The target is a bacterial DUF488 family protein.

Target sequence: MSVKTKCVYDEAEPDDGFRLLVMRFWPRGVRKDRVDGWEKELGAPKDLIKDWKSGAITWAEFSKRYRTAMREQQGKIAELAERANKETITLLCSCREGNRCHRFLLKKLIAKSG

Starting nanobody, numbered sequentially along the chain: QVQLQESGGGLVQAGDSLRLSCTTSGSTSIILIMGWFRQAPGEEREFGASITWTGRTYYADSVKGRFTISRDNAKNTVYLQMNSLKAEDTAVYYCAASSGFLFRRTESVDYWGQGTQVTVSS

Every structure here is computed rather than measured, as is each verdict on whether binding rises, falls or holds.

## Variant 1: CDR3

How does the starting binder respond to G100→S and S108→A?

Result: Predicted affinity is higher, and this becomes the running best. Binder G100 only grazes target W38 and E39, whereas serine's hydroxyl can hydrogen-bond to E39. Position 108 makes no steady contact either way, so the new bond is the likelier cause, though neither substitution is tested alone.

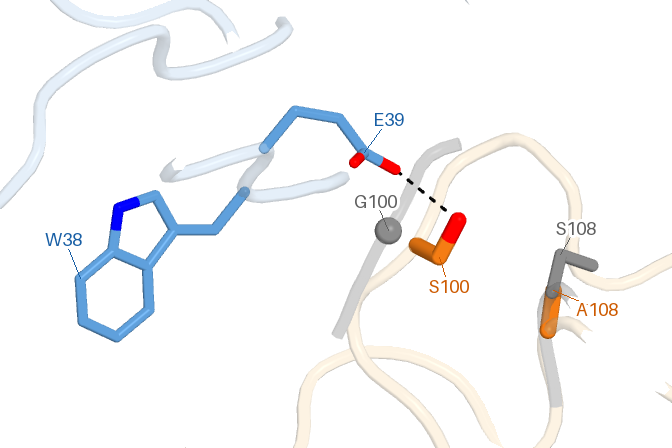
G100→S and S108→A with target W38 and E39; old side chains are gray, new ones orange and target residues blue. Each close-up shows one of several predicted models, with close polar atoms joined by dashes; some don't hold up in repeat predictions, and the text doesn't count them.

## Variant 2: All three loops

What follows from I31→F in CDR1, T54→M and R56→P in CDR2, and L102→I in CDR3?

Result: The calculation strongly disfavors them, finding no reliable binding arrangement. Methionine lacks the hydroxyl with which binder T54 can bond to target D36, and proline constrains the backbone where R56 meets target G17 and F18. Blame cannot be apportioned.

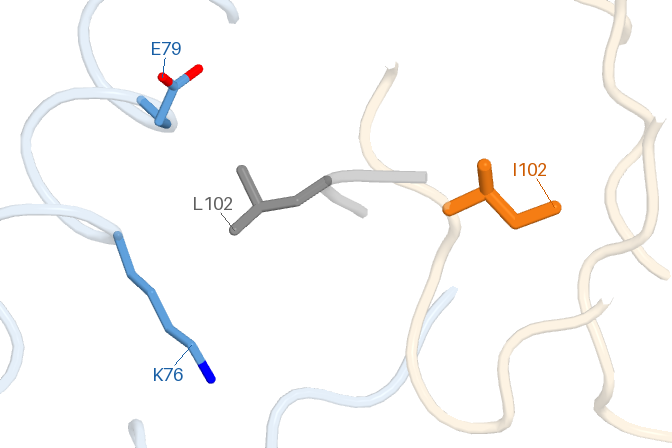
L102→I overlaid on the earlier pose, with target K76 and E79.

## Variant 3: CDR2 and CDR3

What about W53→E, S100→I, L102→V and R105→H?

Result: By the model, this variant is far less likely to bind, and its placement is uncertain. Isoleucine cannot reproduce the side-chain bond to target E39, and histidine, shorter and mostly neutral, poorly replaces binder R105 in its salt bridge with target E79. Either may contribute.

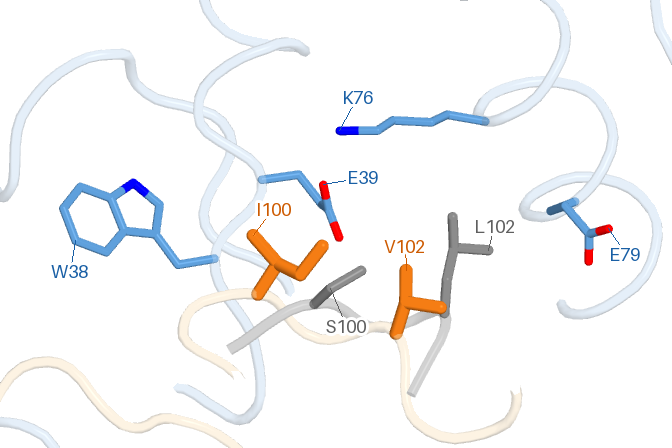
L102→V and S100→I overlaid on the earlier pose, with target W38, E39, K76 and E79.

## Variant 4: CDR1 and CDR3

How do I31→Y, L32→I, I33→Y and S100→D fare?

Result: Predicted affinity is much lower, with no dependable pose. Aspartate puts a negative charge beside target E39, while the tyrosines add bulk around binder position 32, which rests on target W26, K32 and V35 to G37. Repulsion and crowding are both plausible.

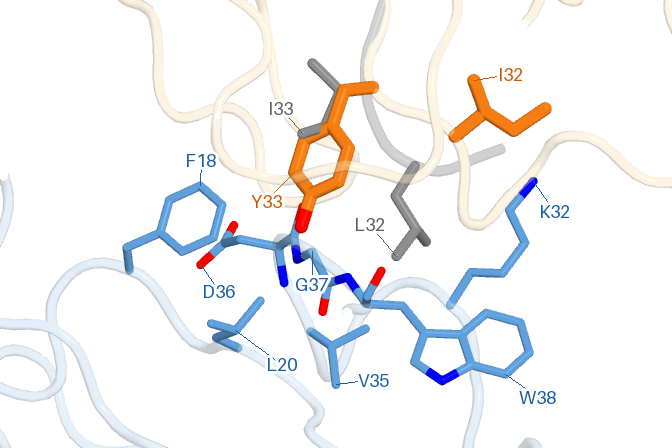
L32→I and I33→Y overlaid on the earlier pose, with target F18, K32 and V35 to W38.

## Variant 5: Position 53

What does W53→S do in CDR2?

Result: The calculation favors it, making it the running best. Tryptophan lies against target K32 and D33; serine instead hydrogen-bonds to the backbone of K32 and V35. Binder T54 now nestles against target R34 to D36, although binder I31 loses its backbone bond to K32. A small polar residue seems to let CDR2 fit more snugly.

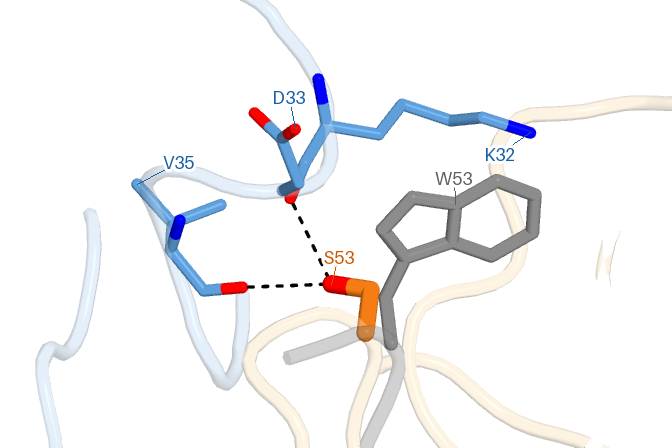
W53→S with target K32, D33 and V35.

## Variant 6: CDR2

What happens with T52→H, T54→K, R56→Y and Y58→W?

Result: The model finds binding far less likely and cannot place the binder confidently. Both binder threonines hydrogen-bond to target D36, while binder R56 forms a salt bridge and Y58 a hydrogen bond with target E87. Replacing them together probably dismantles this polar network.

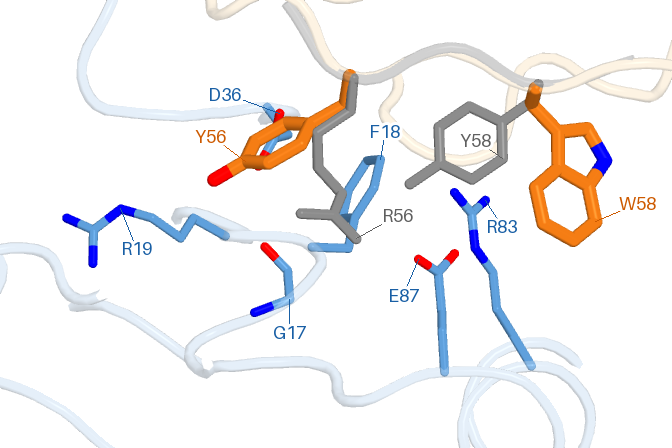
R56→Y and Y58→W overlaid on the earlier pose, with target G17, F18, D36, R83 and E87.

## Variant 7: All three loops

Where do I30→L, S53→G, S99→G and F101→L lead?

Result: Predicted affinity is much lower. Binder L30 keeps target W38 but loses W26 and K32, and G53 forfeits serine's hydrogen bonds. Binder G99 retains the backbone bond to W38, and L101 still touches target F18, L20 and L80. Lost contacts and floppier, glycine-bearing loops could both matter.

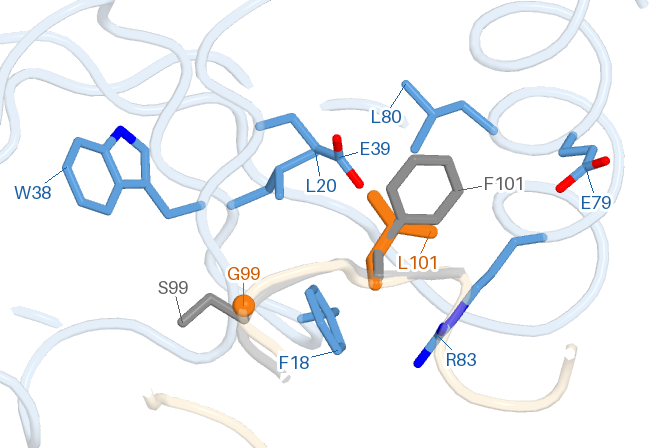
F101→L and S99→G with target F18, L20, W38, E39, L80 and R83.

## Variant 8: CDR2 and CDR3

How are S53→N, S99→N, F101→N and L102→K received?

Result: They are heavily disfavored by the calculation, and no convincing pose emerges. Polar asparagine is a poor chemical match for target F18, L20 and L80, which binder F101 covers. Lysine also brings positive charge near target K76. Neither suspicion is tested separately.

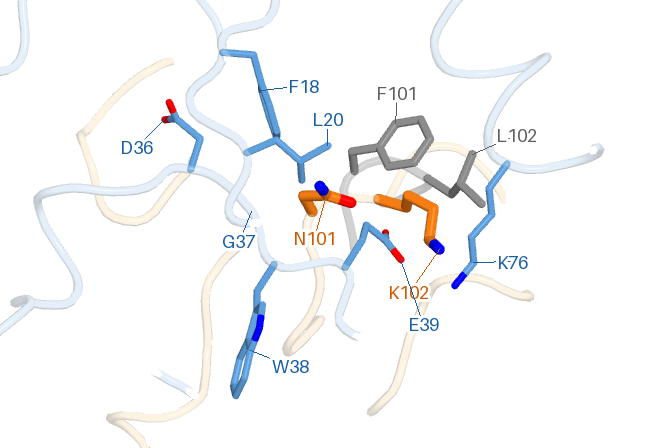
F101→N and L102→K overlaid on the earlier pose, with target F18, L20, E39 and K76.

## Variant 9: Position 32

What is the effect of L32→N in CDR1?

Result: This variant is far less likely to bind, by the model. Leucine packs against target W26, K32 and V35 to W38; asparagine holds no lasting contact. The binder shifts, and its I30 loses target W26, K32 and W38. A nonpolar side chain here apparently anchors CDR1.

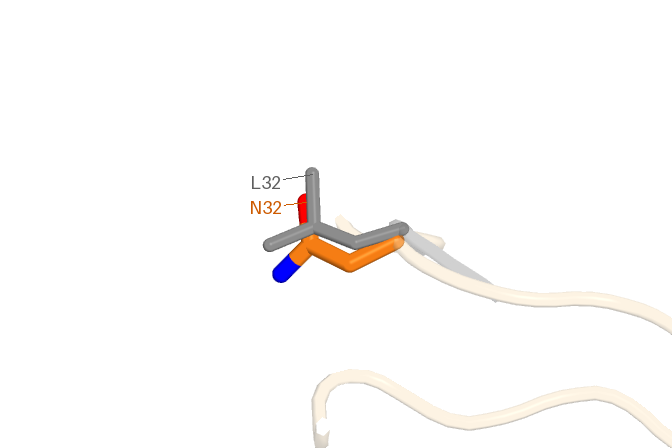
L32→N, with the old binder overlaid on the new pose and no target residue near enough to draw.

## Variant 10: CDR1 and CDR2

What if L32→N is paired with R56→F?

Result: Predicted affinity is again far below the running best, now without a trustworthy pose. Phenylalanine cannot form arginine's salt bridge with target E87, but L32→N is so costly alone that the share of R56→F is unknown.

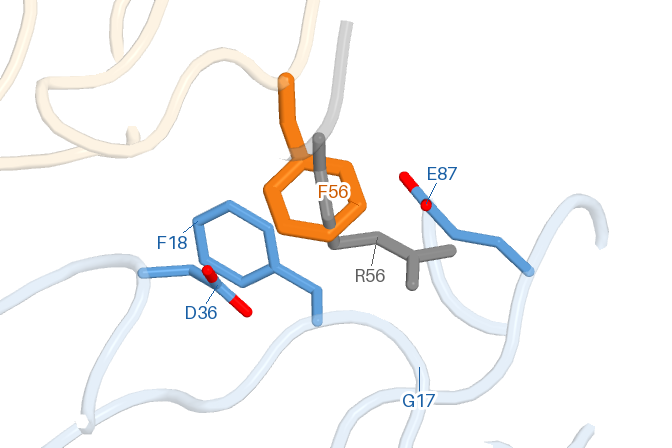
R56→F with target G17, F18, D36 and E87.

## Variant 11: CDR2 and CDR3

What comes of T54→G, T57→L, S98→G and R104→S?

Result: The model rates binding more likely, and all four substitutions enter the running best. Threonine packs on target R34 to D36 and bonds to D36; glycine hydrogen-bonds through its backbone to V35 and D36, perhaps by approaching more closely. The other positions have no steady target contact before or after, but could act indirectly.

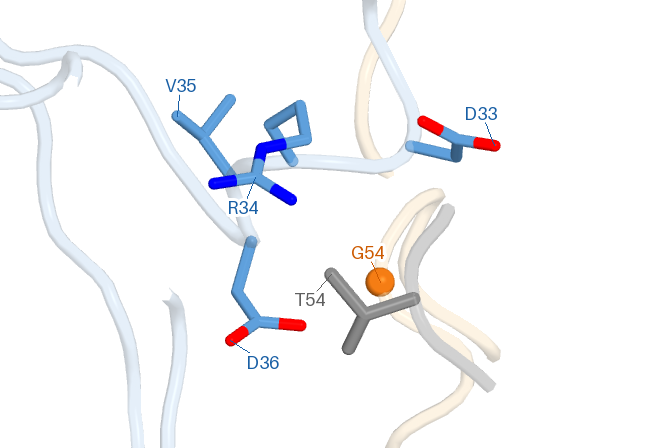
T54→G with target D33, R34, V35 and D36.

## Variant 12: CDR2 and CDR3

How does the binder take Y58→H, S100→Q, F101→Y and R105→G?

Result: The calculation weighs heavily against them and settles on no credible pose. Histidine may not reach target R83 and E87 as tyrosine does, and glycine removes the salt bridge to target E79. Binder Y101 would also bring a hydroxyl to a largely nonpolar patch.

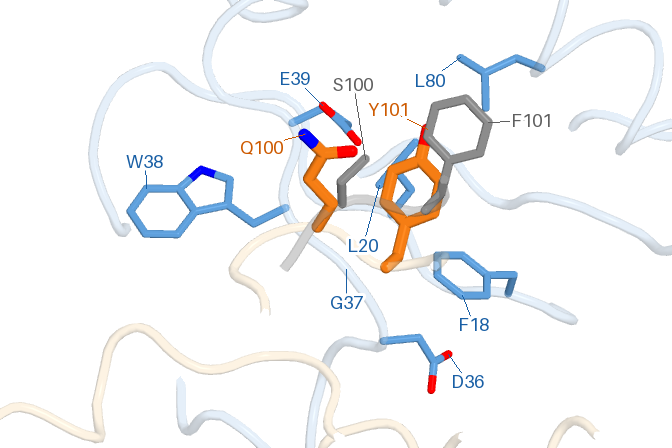
F101→Y and S100→Q overlaid on the earlier pose, with target F18, L20, E39 and L80.

## Variant 13: CDR1

What do L32→M and I33→T bring?

Result: Predicted affinity is much lower. Methionine keeps target W26, K32, G37 and W38 but misses V35 and D36, and binder I30 loses W26 and K32. New backbone bonds from binder T28 and I31 to target K32 evidently fail to compensate. Binder position 33 hardly meets the target, yet might support the loop.

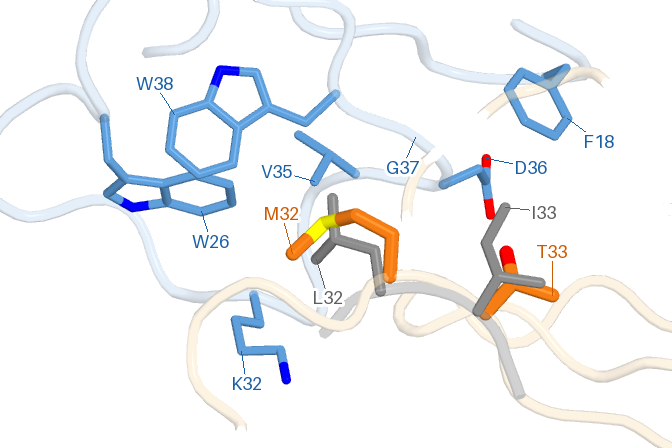
L32→M and I33→T with target W26, K32 and V35 to W38.

## Variant 14: CDR1 and CDR2

What about L32→I with the reversion G54→T?

Result: Predicted affinity is about unchanged, and the running best stays. Isoleucine gives up target K32 and W38 but holds W26 and V35 to G37, while threonine resumes its packing and bond to D36. Both appear tolerated, so glycine may not explain the gain in variant 11.

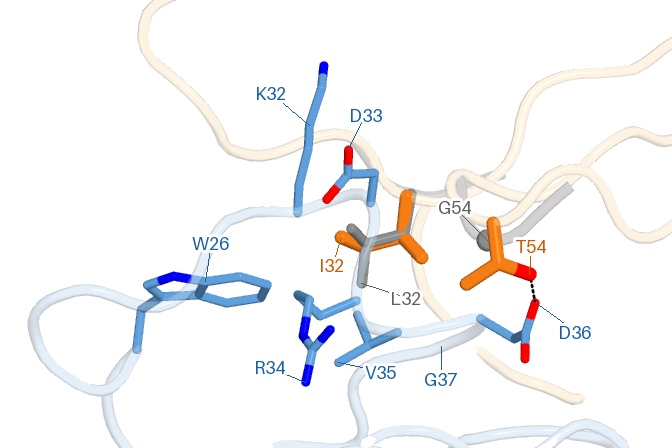
L32→I and G54→T with target W26 and K32 to G37.

## Variant 15: Position 101

What does F101→L do alone in CDR3?

Result: The calculation has no real preference, so phenylalanine remains. Leucine still covers target F18, L20 and L80, reaches I89, and keeps the backbone bonds to E39 and R83. Nonpolar bulk seems to suffice without a ring, suggesting that other substitutions drove the loss in variant 7.

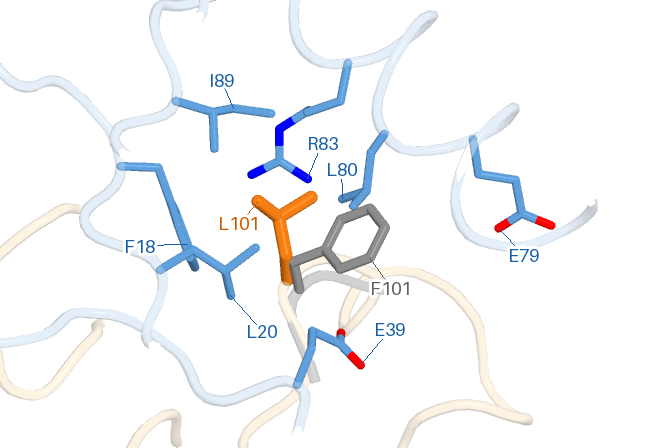
F101→L with target F18, L20, L80, R83 and I89.

## Variant 16: Position 102

How does L102→M fare in CDR3?

Result: Binding is about equally likely, by the model, and leucine is kept. Both side chains lean on target E79, and methionine adds K76. Brushing these flexible, charged helix residues probably demands little precision in shape.

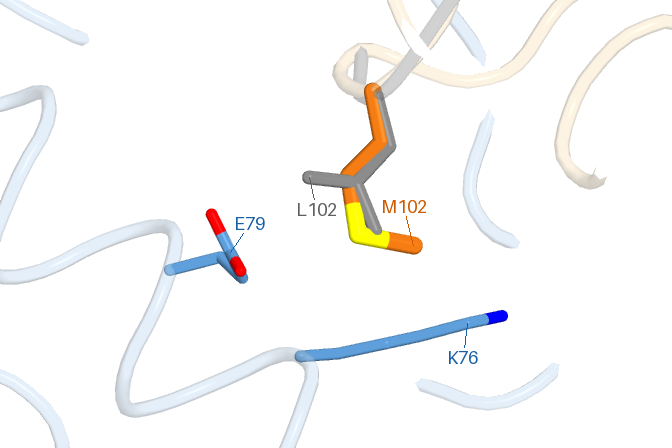
L102→M with target K76 and E79.

## Variant 17: Position 100

What follows from S100→V in CDR3?

Result: Predicted affinity is lower, so serine stays. Valine touches target E39 but cannot hydrogen-bond through its side chain, and binder L32 loses target D36. This supports the inference that serine's hydroxyl helped in variant 1.

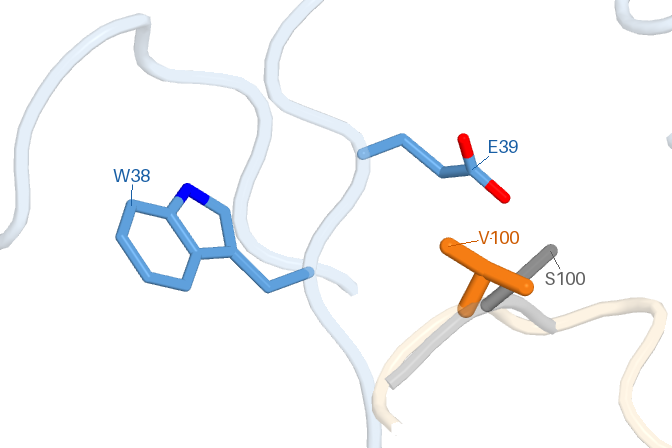
S100→V with target W38 and E39.

## What the target wants

The overall best is variant 11, carrying W53→S, T54→G, T57→L, S98→G, G100→S, R104→S and S108→A. Its interface is confidently modelled, and its predicted affinity is far above the start's.

Final sequence: QVQLQESGGGLVQAGDSLRLSCTTSGSTSIILIMGWFRQAPGEEREFGASITSGGRLYYADSVKGRFTISRDNAKNTVYLQMNSLKAEDTAVYYCAAGSSFLFSRTEAVDYWGQGTQVTVSS

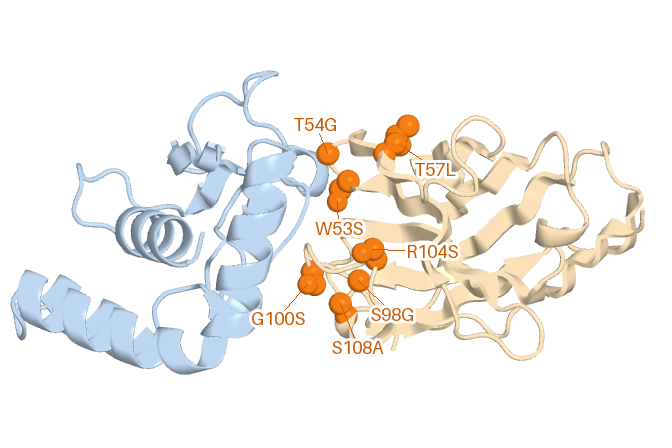
The final complex, target pale blue and binder pale orange, with changed side chains as orange spheres.

The predictions favor two nonpolar anchors on the binder: leucine or perhaps isoleucine at 32, beside I30, against target W26 and V35 to G37; and phenylalanine or leucine at 101 against target F18, L20 and L80. They favor small residues along target K32 to D36, with serine at binder 53 and glycine or threonine at 54, and serine at binder 100 facing target E39. Binder 102 accepts leucine or methionine.

The best model also retains hydrogen bonds from binder T52 to target D36, Y58 to target R83 and E87, and the S99 backbone to target W38, plus the salt bridge from binder R105 to target E79, though none is tested alone.

The clearest things to avoid, by the calculation, are asparagine at binder 32, tryptophan at 53 and valine at 100. Replacing several contacting residues at once is usually strongly disfavored too.